# Nanobody mutations against the DOMON domain of bovine ferric-chelate reductase 1

The target is the DOMON domain of ferric-chelate reductase 1 from Bos taurus.

Target sequence: ERACVLLSFTRDDQSVMVEMSGPSKGYLSVAFSHDRWMGDDDAYVCILEDQIVHIQPSHLTGRSHPIMDFGDPLEDMAWRLVDGVMQCSFRRNITLPGVKNRFDLNASYYIFVADG

Starting nanobody, numbered sequentially along the chain: QVQLQESGGGLVQTGGSLRLSCKASGRTFRIAPMAWSRQAPGKQREFVASIYVASGKTYYSGSVKGRFTVSRDNAKETVYLQMNDLKPEDSAVYYCAAEAVRRDGDLYRSYIYWGRGTQVTVSS

Predicted complex (target, then binder):
Amino acid sequence: ERACVLLSFTRDDQSVMVEMSGPSKGYLSVAFSHDRWMGDDDAYVCILEDQIVHIQPSHLTGRSHPIMDFGDPLEDMAWRLVDGVMQCSFRRNITLPGVKNRFDLNASYYIFVADG
Amino acid sequence: QVQLQESGGGLVQTGGSLRLSCKASGRTFRIAPMAWSRQAPGKQREFVASIYVASGKTYYSGSVKGRFTVSRDNAKETVYLQMNDLKPEDSAVYYCAAEAVRRDGDLYRSYIYWGRGTQVTVSS
């Protein structure tokens, strides 16, 4: 049977709404990267823990699971669990001046999507 | 409306230990993870450790793994950070953070709350 991760971006002048949908087994993540290799990427994770979905910015370090980066501003964080599917969404400003390791989303990036 | 209060900071010599506390109060939400972050002067705030309250799962940054331990006392609604083998580079203001969840129709909404911080200074 097919396992799909769906990703949607909707933007206005100042921000991007990101939506992710996929299997509700552990986590879903999206990362923006300057190259085709995982490393110091700008990443966001939706983590399922005890029937609660946690939406968090993260740094992907390549070979490990995401590290939780509490404190980066995400807005309008929302989620639901329906029939084995996790749906999560959040909003981020396109630019985050002064916030280290958060990419300007006006630029072009490779996108990595993962589930676990 | 979650209020977080850190305590336990102070001055300690290299190699010493401190235990920080963070008490959560004034809420009607379920707090799922609680976390510690720190910020040294002139640097960005960085993740230190987190604990998922219900499961007890913990996560640590590489710089503190093996030296710091996060734990929770559910009866007191308090999270602790035990810091052992402290180094001068651990000097920072330590902040407690919590994620709170509220139902809104067919969705749940999540919010992040922060404490005011407590200073830790490790002398040579």

Every structure and binding outcome here comes from computation, not from experiment.

## CDR3 and its neighbours on the target

Problem: The binder's D106, in CDR3, only grazes the target's R80. Would the D106Q variant be a stronger or a weaker candidate for binding?

Solution: Neither; it is predicted to be about equivalent, and D106 stays. Glutamine forms a hydrogen bond to R80 but gives up a negative charge near that arginine, so the two effects may cancel.

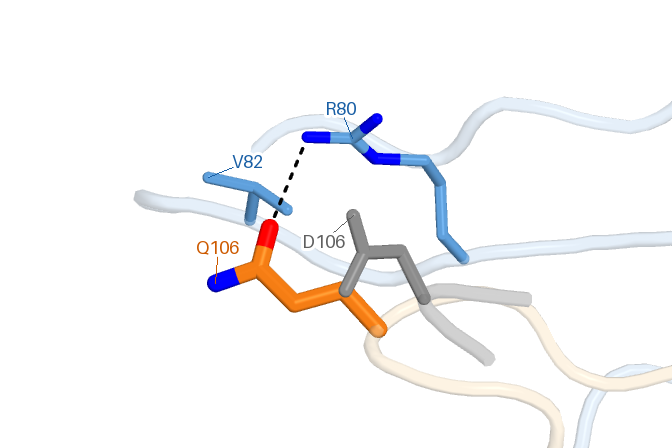
D106Q beside the target's R80 and V82, with the old side chain in gray, the new one in orange and target residues in blue. In every panel, a dashed line is a polar contact in that particular model; the text counts only contacts that most of the models share.

Problem: The binder's Y108 packs against the target's W79, and their backbones share a hydrogen bond. Is it true that Y108F would leave predicted binding unaffected?

Solution: Yes, essentially unaffected, so the mutation is not kept. Phenylalanine preserves both contacts, suggesting that the tyrosine hydroxyl contributes little.

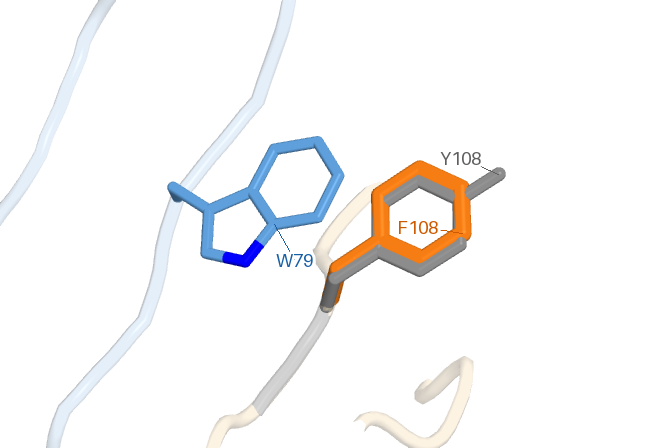
Y108F beside the target's W79.

Problem: Y108R replaces the same aromatic ring on the target's W79 with a long, positive side chain. Would this variant outcompete the best design so far?

Solution: Plausibly not; their predicted binding is evenly matched. Arginine keeps the backbone bond and the packing, so a ring appears unnecessary. Elsewhere, the binder's S55 gains a backbone hydrogen bond to the target's E49, and the binder's F47 leaves the target's I67.

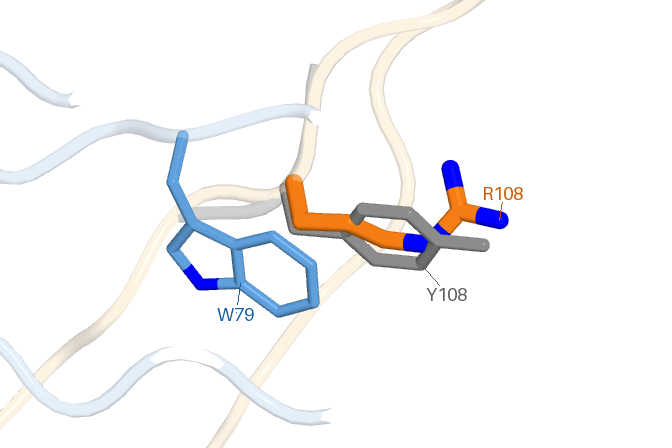
Y108R beside the target's W79.

Problem: The binder's A97, at the base of CDR3, packs against the target's F70. Does A97D weaken the predicted interaction?

Solution: Yes, it weakens it, and alanine stays. Aspartate finds no lasting contact, while the binder's A35 loses the target's F70 and the binder's F47 loses the target's I67. A charged group is costly to strip of water, and probably fits poorly into the nonpolar cluster around F70.

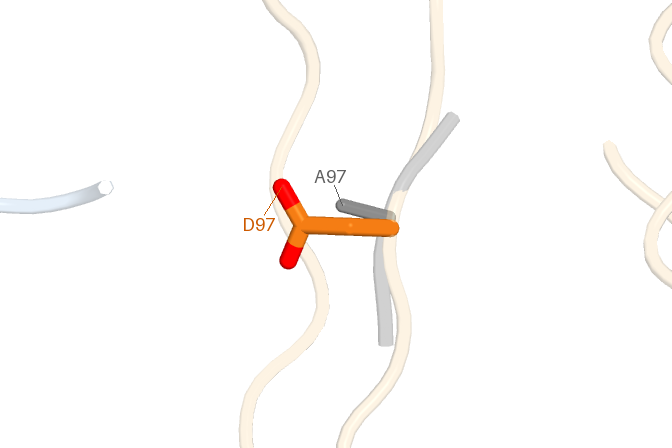
A97D, with the old binder laid onto the new pose and no target residue close enough to be drawn.

Problem: Y108H puts a smaller, more polar ring where the binder's tyrosine meets the target's W79. Would it make a stronger or a weaker candidate?

Solution: Neither; predicted binding is about the same. Histidine also retains the backbone bond and the packing on W79.

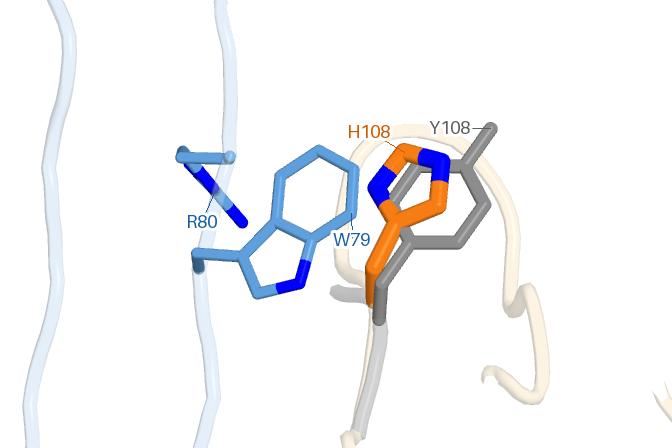
Y108H beside the target's W79 and R80.

## Across the three CDRs

Problem: The binder's M34, in CDR1, brushes the target's F70. Is it true that M34T would leave predicted binding unaffected?

Solution: Yes, it is essentially unchanged, and M34 remains. The shorter threonine has no consistent target contact, and the binder's F47 again leaves the target's I67. Neither contact seems to matter much in this design.

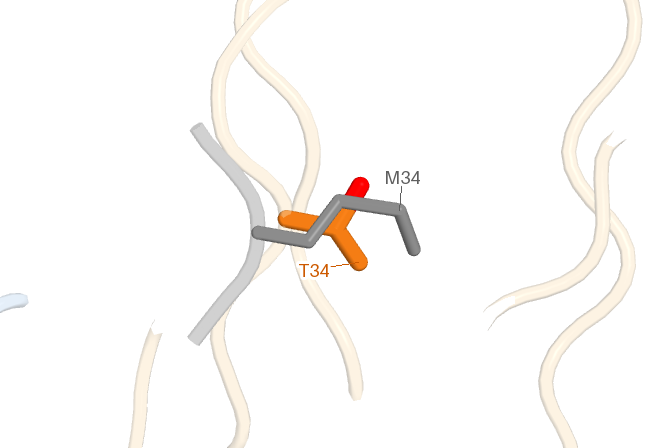
M34T, with no target residue near enough to be drawn.

Problem: The binder's K57, in CDR2, forms a salt bridge with the target's E49. Would the K57N variant outcompete the best design so far?

Solution: Plausibly not; the prediction puts them about level, and lysine stays. Asparagine makes no lasting contact, and the binder's F47 slips off the target's I67. Salt bridges exposed to water often contribute little, which may be the case here.

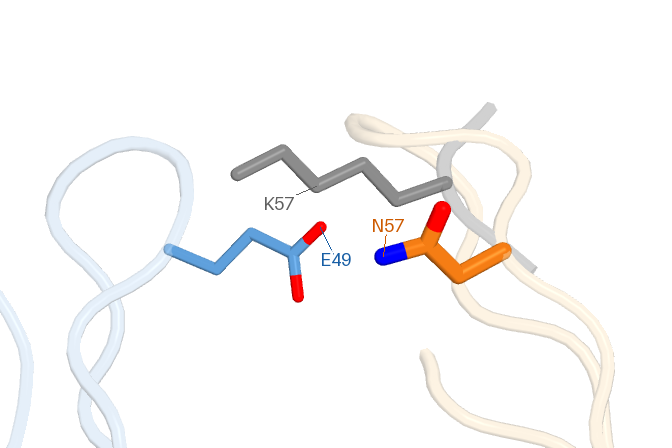
K57N beside the target's E49.

Problem: Y108M offers a flexible, nonpolar chain in place of the binder's ring against the target's W79. Does it weaken the modelled interaction?

Solution: No, the interaction is essentially unaffected, and tyrosine stays. Methionine keeps both contacts, as phenylalanine, arginine and histidine do. The position probably needs only its backbone bond and a side chain large enough to lie against W79.

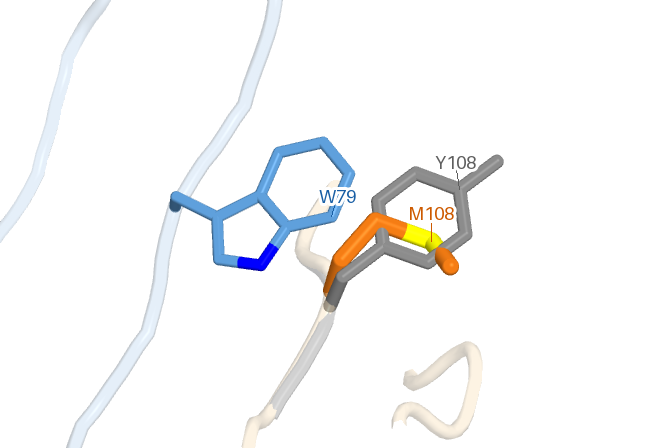
Y108M beside the target's W79.

Problem: The binder's R109, in CDR3, lightly touches the target's D76, M77 and A78. Would the R109P variant be a stronger or a weaker candidate?

Solution: Weaker, by prediction, so it is dropped. Proline still grazes M77 and A78. The binder's L107 gains packing on A78, but its S110 stops packing on M77. Position 109 lies between two residues that bond to the target's backbone, and proline's rigid ring may strain that pairing.

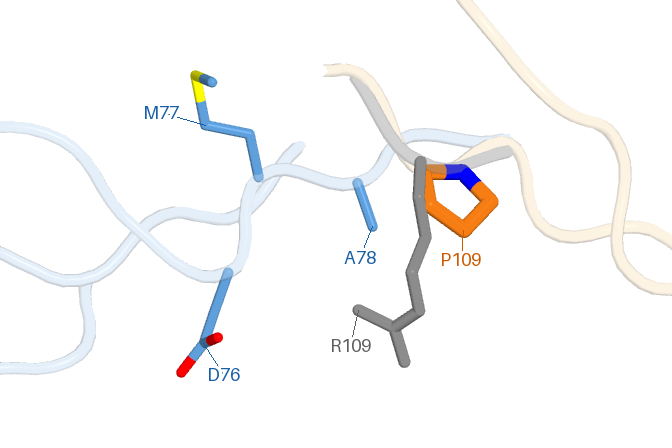
R109P beside the target's D76, M77 and A78.

Problem: R109I puts a branched, nonpolar residue at the same binder position, near the target's D76, M77 and A78. Is it true that predicted binding would be unaffected?

Solution: Yes, essentially, and R109 stays. Isoleucine grazes M77 and A78, and the binder's F47 leaves the target's I67. Like proline, isoleucine gives up the charge and the touch on D76, so proline's penalty more likely comes from its effect on the backbone.

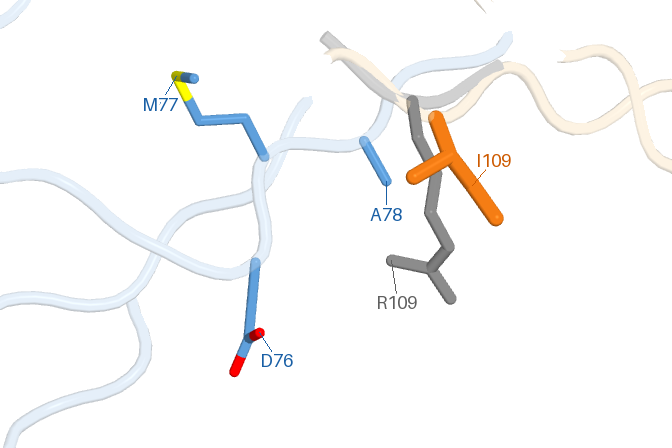
R109I beside the target's D76, M77 and A78.

Problem: The binder's Y111, in CDR3, makes only glancing contact with the target's M77. Would the Y111K variant outcompete the best design so far?

Solution: Yes, it is predicted to, and Y111K is carried forward. Lysine likewise only grazes M77. Elsewhere, the binder's Y59 gains packing on the target's M68, while the binder's F47 loses the target's I67. These contacts do not clearly explain the gain.

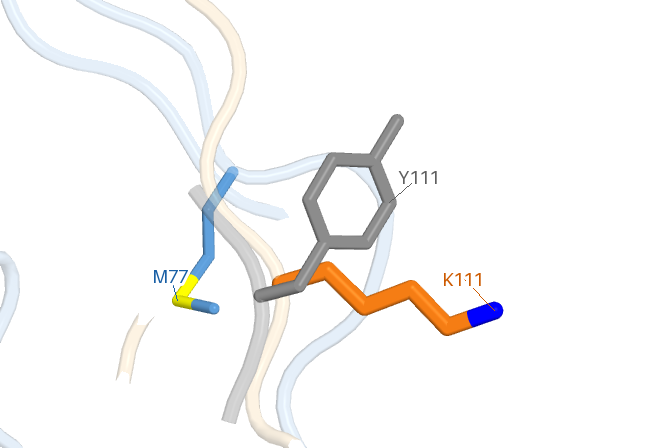
Y111K beside the target's M77.

## CDR2 and the target's E49 and D50

Problem: The binder's S55 hydrogen-bonds to the target's E49 and, through its backbone, to D50. Does S55K, added to Y111K, weaken the predicted interaction?

Solution: Yes, it does, and serine stays. Lysine loses both bonds and merely brushes E49, although the binder's Y52 gains a hydrogen bond to the target's Q56. Positive charge might seem ideal beside two acids, but this spot apparently suits a short, well-placed hydrogen-bonding group.

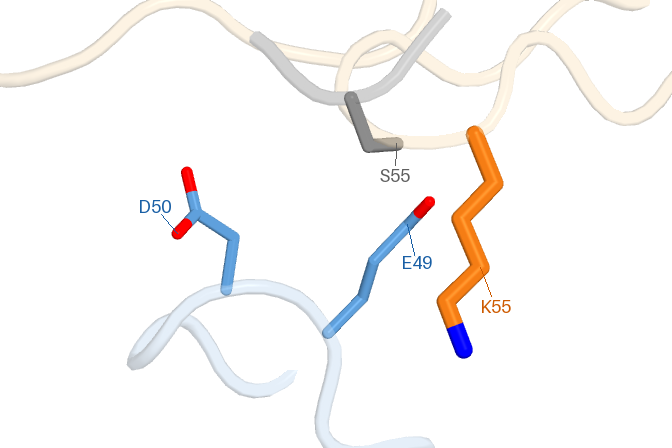
S55K beside the target's E49 and D50.

Problem: The binder's Y52 packs against the target's E49 and H54. Would the Y52R variant be a stronger or a weaker candidate?

Solution: Stronger, the prediction says, and Y52R joins Y111K in the best design so far. Arginine packs on the target's I47 and E49. Its long chain may suit I47 while its charge complements the acidic surroundings, though no salt bridge appears.

Other contacts shift too, and may contribute. The binder's M34 and A54 gain packing on the target's F70 and E49, respectively, while the binder's P33, Q44 and F47 lose packing on the target's H54, K100 and M68.

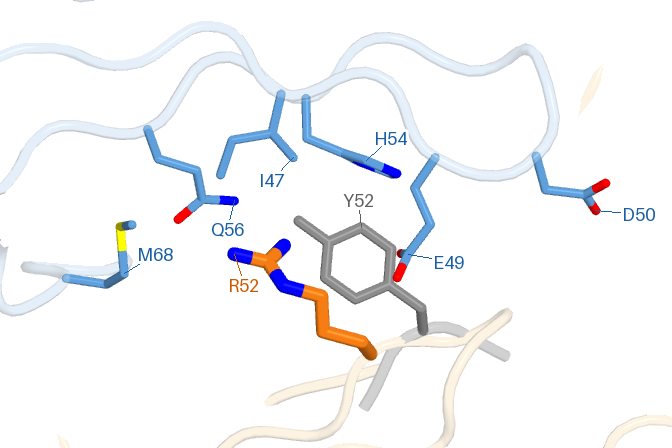
Y52R among the target's I47, E49, D50, H54, Q56 and M68.

Problem: The binder's A54 now packs against the target's E49 and D50. Is it true that A54R would leave predicted binding unaffected?

Solution: No, it would drop, so alanine stays. Arginine packs on the target's I52 instead of the acids, and the binder's R52 picks up the target's H54. The hydrogen bonds from the binder's S55 to the target's E49 and from the binder's S110 to the target's W79 disappear. The large side chain probably cannot fit where alanine sits and shifts the pose.

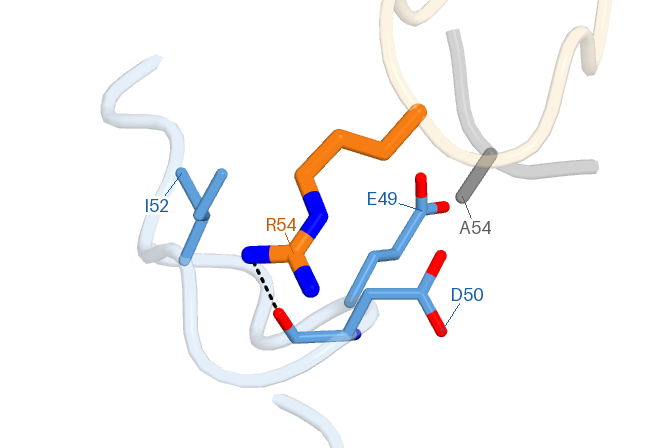
A54R beside the target's E49, D50 and I52.

## CDR3 near the target's H54 and M77

Problem: The binder's S110 pairs backbone to backbone with the target's M77 and hydrogen-bonds to W79. Would the S110Y variant outcompete the best design so far?

Solution: No, it is predicted to lose, and serine stays. Tyrosine keeps the backbone pairing, packs on the target's I55, M77 and W79, and hydrogen-bonds to the backbone of I55. However, the hydrogen bond to W79 is gone, and the binder's A97 and I112 both lose the target's F70. The bulky ring may win local contacts at the price of lifting the loop off F70.

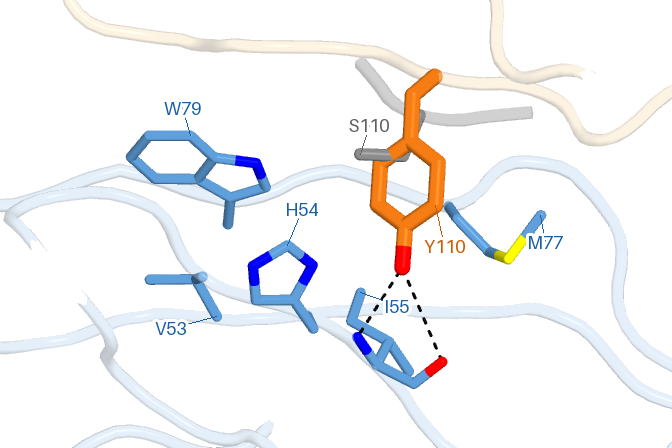
S110Y among the target's V53, H54, I55, M77 and W79.

Problem: The binder's E99, in CDR3, hydrogen-bonds to the target's H54. Does E99L weaken the predicted interaction?

Solution: Yes, greatly, and glutamate stays. Leucine only skims the target's I52, H54 and M77. The binder's S110 gains packing on M77, but its M34 and A54 lose the target's F70 and E49, respectively. Leucine cannot hydrogen-bond through its side chain, so H54 probably loses a polar partner that helps anchor the interface.

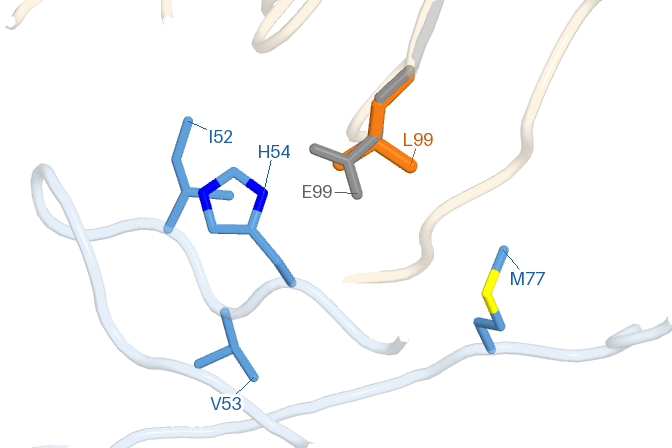
E99L among the target's I52, V53, H54 and M77.

## The whole interface

The best design overall carries Y52R+Y111K. It is predicted to bind far better than the starting nanobody, with moderate confidence in the modelled interface.

Final sequence: QVQLQESGGGLVQTGGSLRLSCKASGRTFRIAPMAWSRQAPGKQREFVASIRVASGKTYYSGSVKGRFTVSRDNAKETVYLQMNDLKPEDSAVYYCAAEAVRRDGDLYRSKIYWGRGTQVTVSS

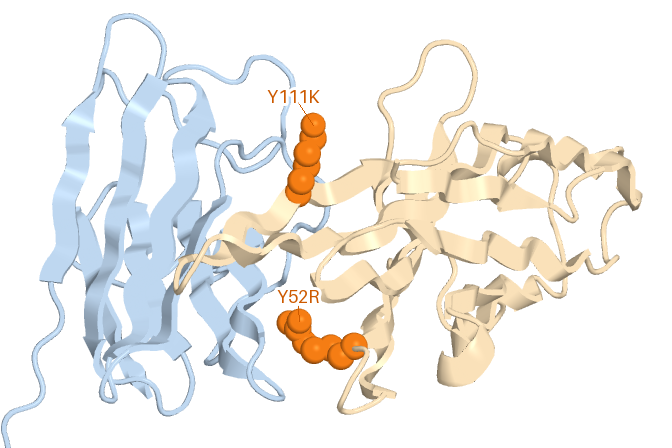
The final complex, with the target in pale blue, the binder in pale orange and the side chains that differ from the start as orange spheres.

The predictions favor a hydrogen-bonding partner for the target's H54, supplied by the binder's E99; leucine there is especially costly. They also favor nonpolar packing around the target's F70, provided by the binder's M34, A35, F47, A97, I112 and W114. An aspartate at 97 is best avoided.

Along the target's M77 to W79, the models favor backbone pairing through binder positions 108 and 110. Position 108 accepts varied medium or large side chains, while 110 does better with serine than with bulky tyrosine. Position 109 tolerates isoleucine but not proline, and lysine is preferred to tyrosine at 111 for reasons that remain unclear.

Near the target's I47, E49 and D50, placement appears to matter more than charge alone. The predictions favor arginine at binder position 52, a small alanine at 54 and a hydrogen-bonding serine at 55, and disfavor long, positive side chains at those last two positions.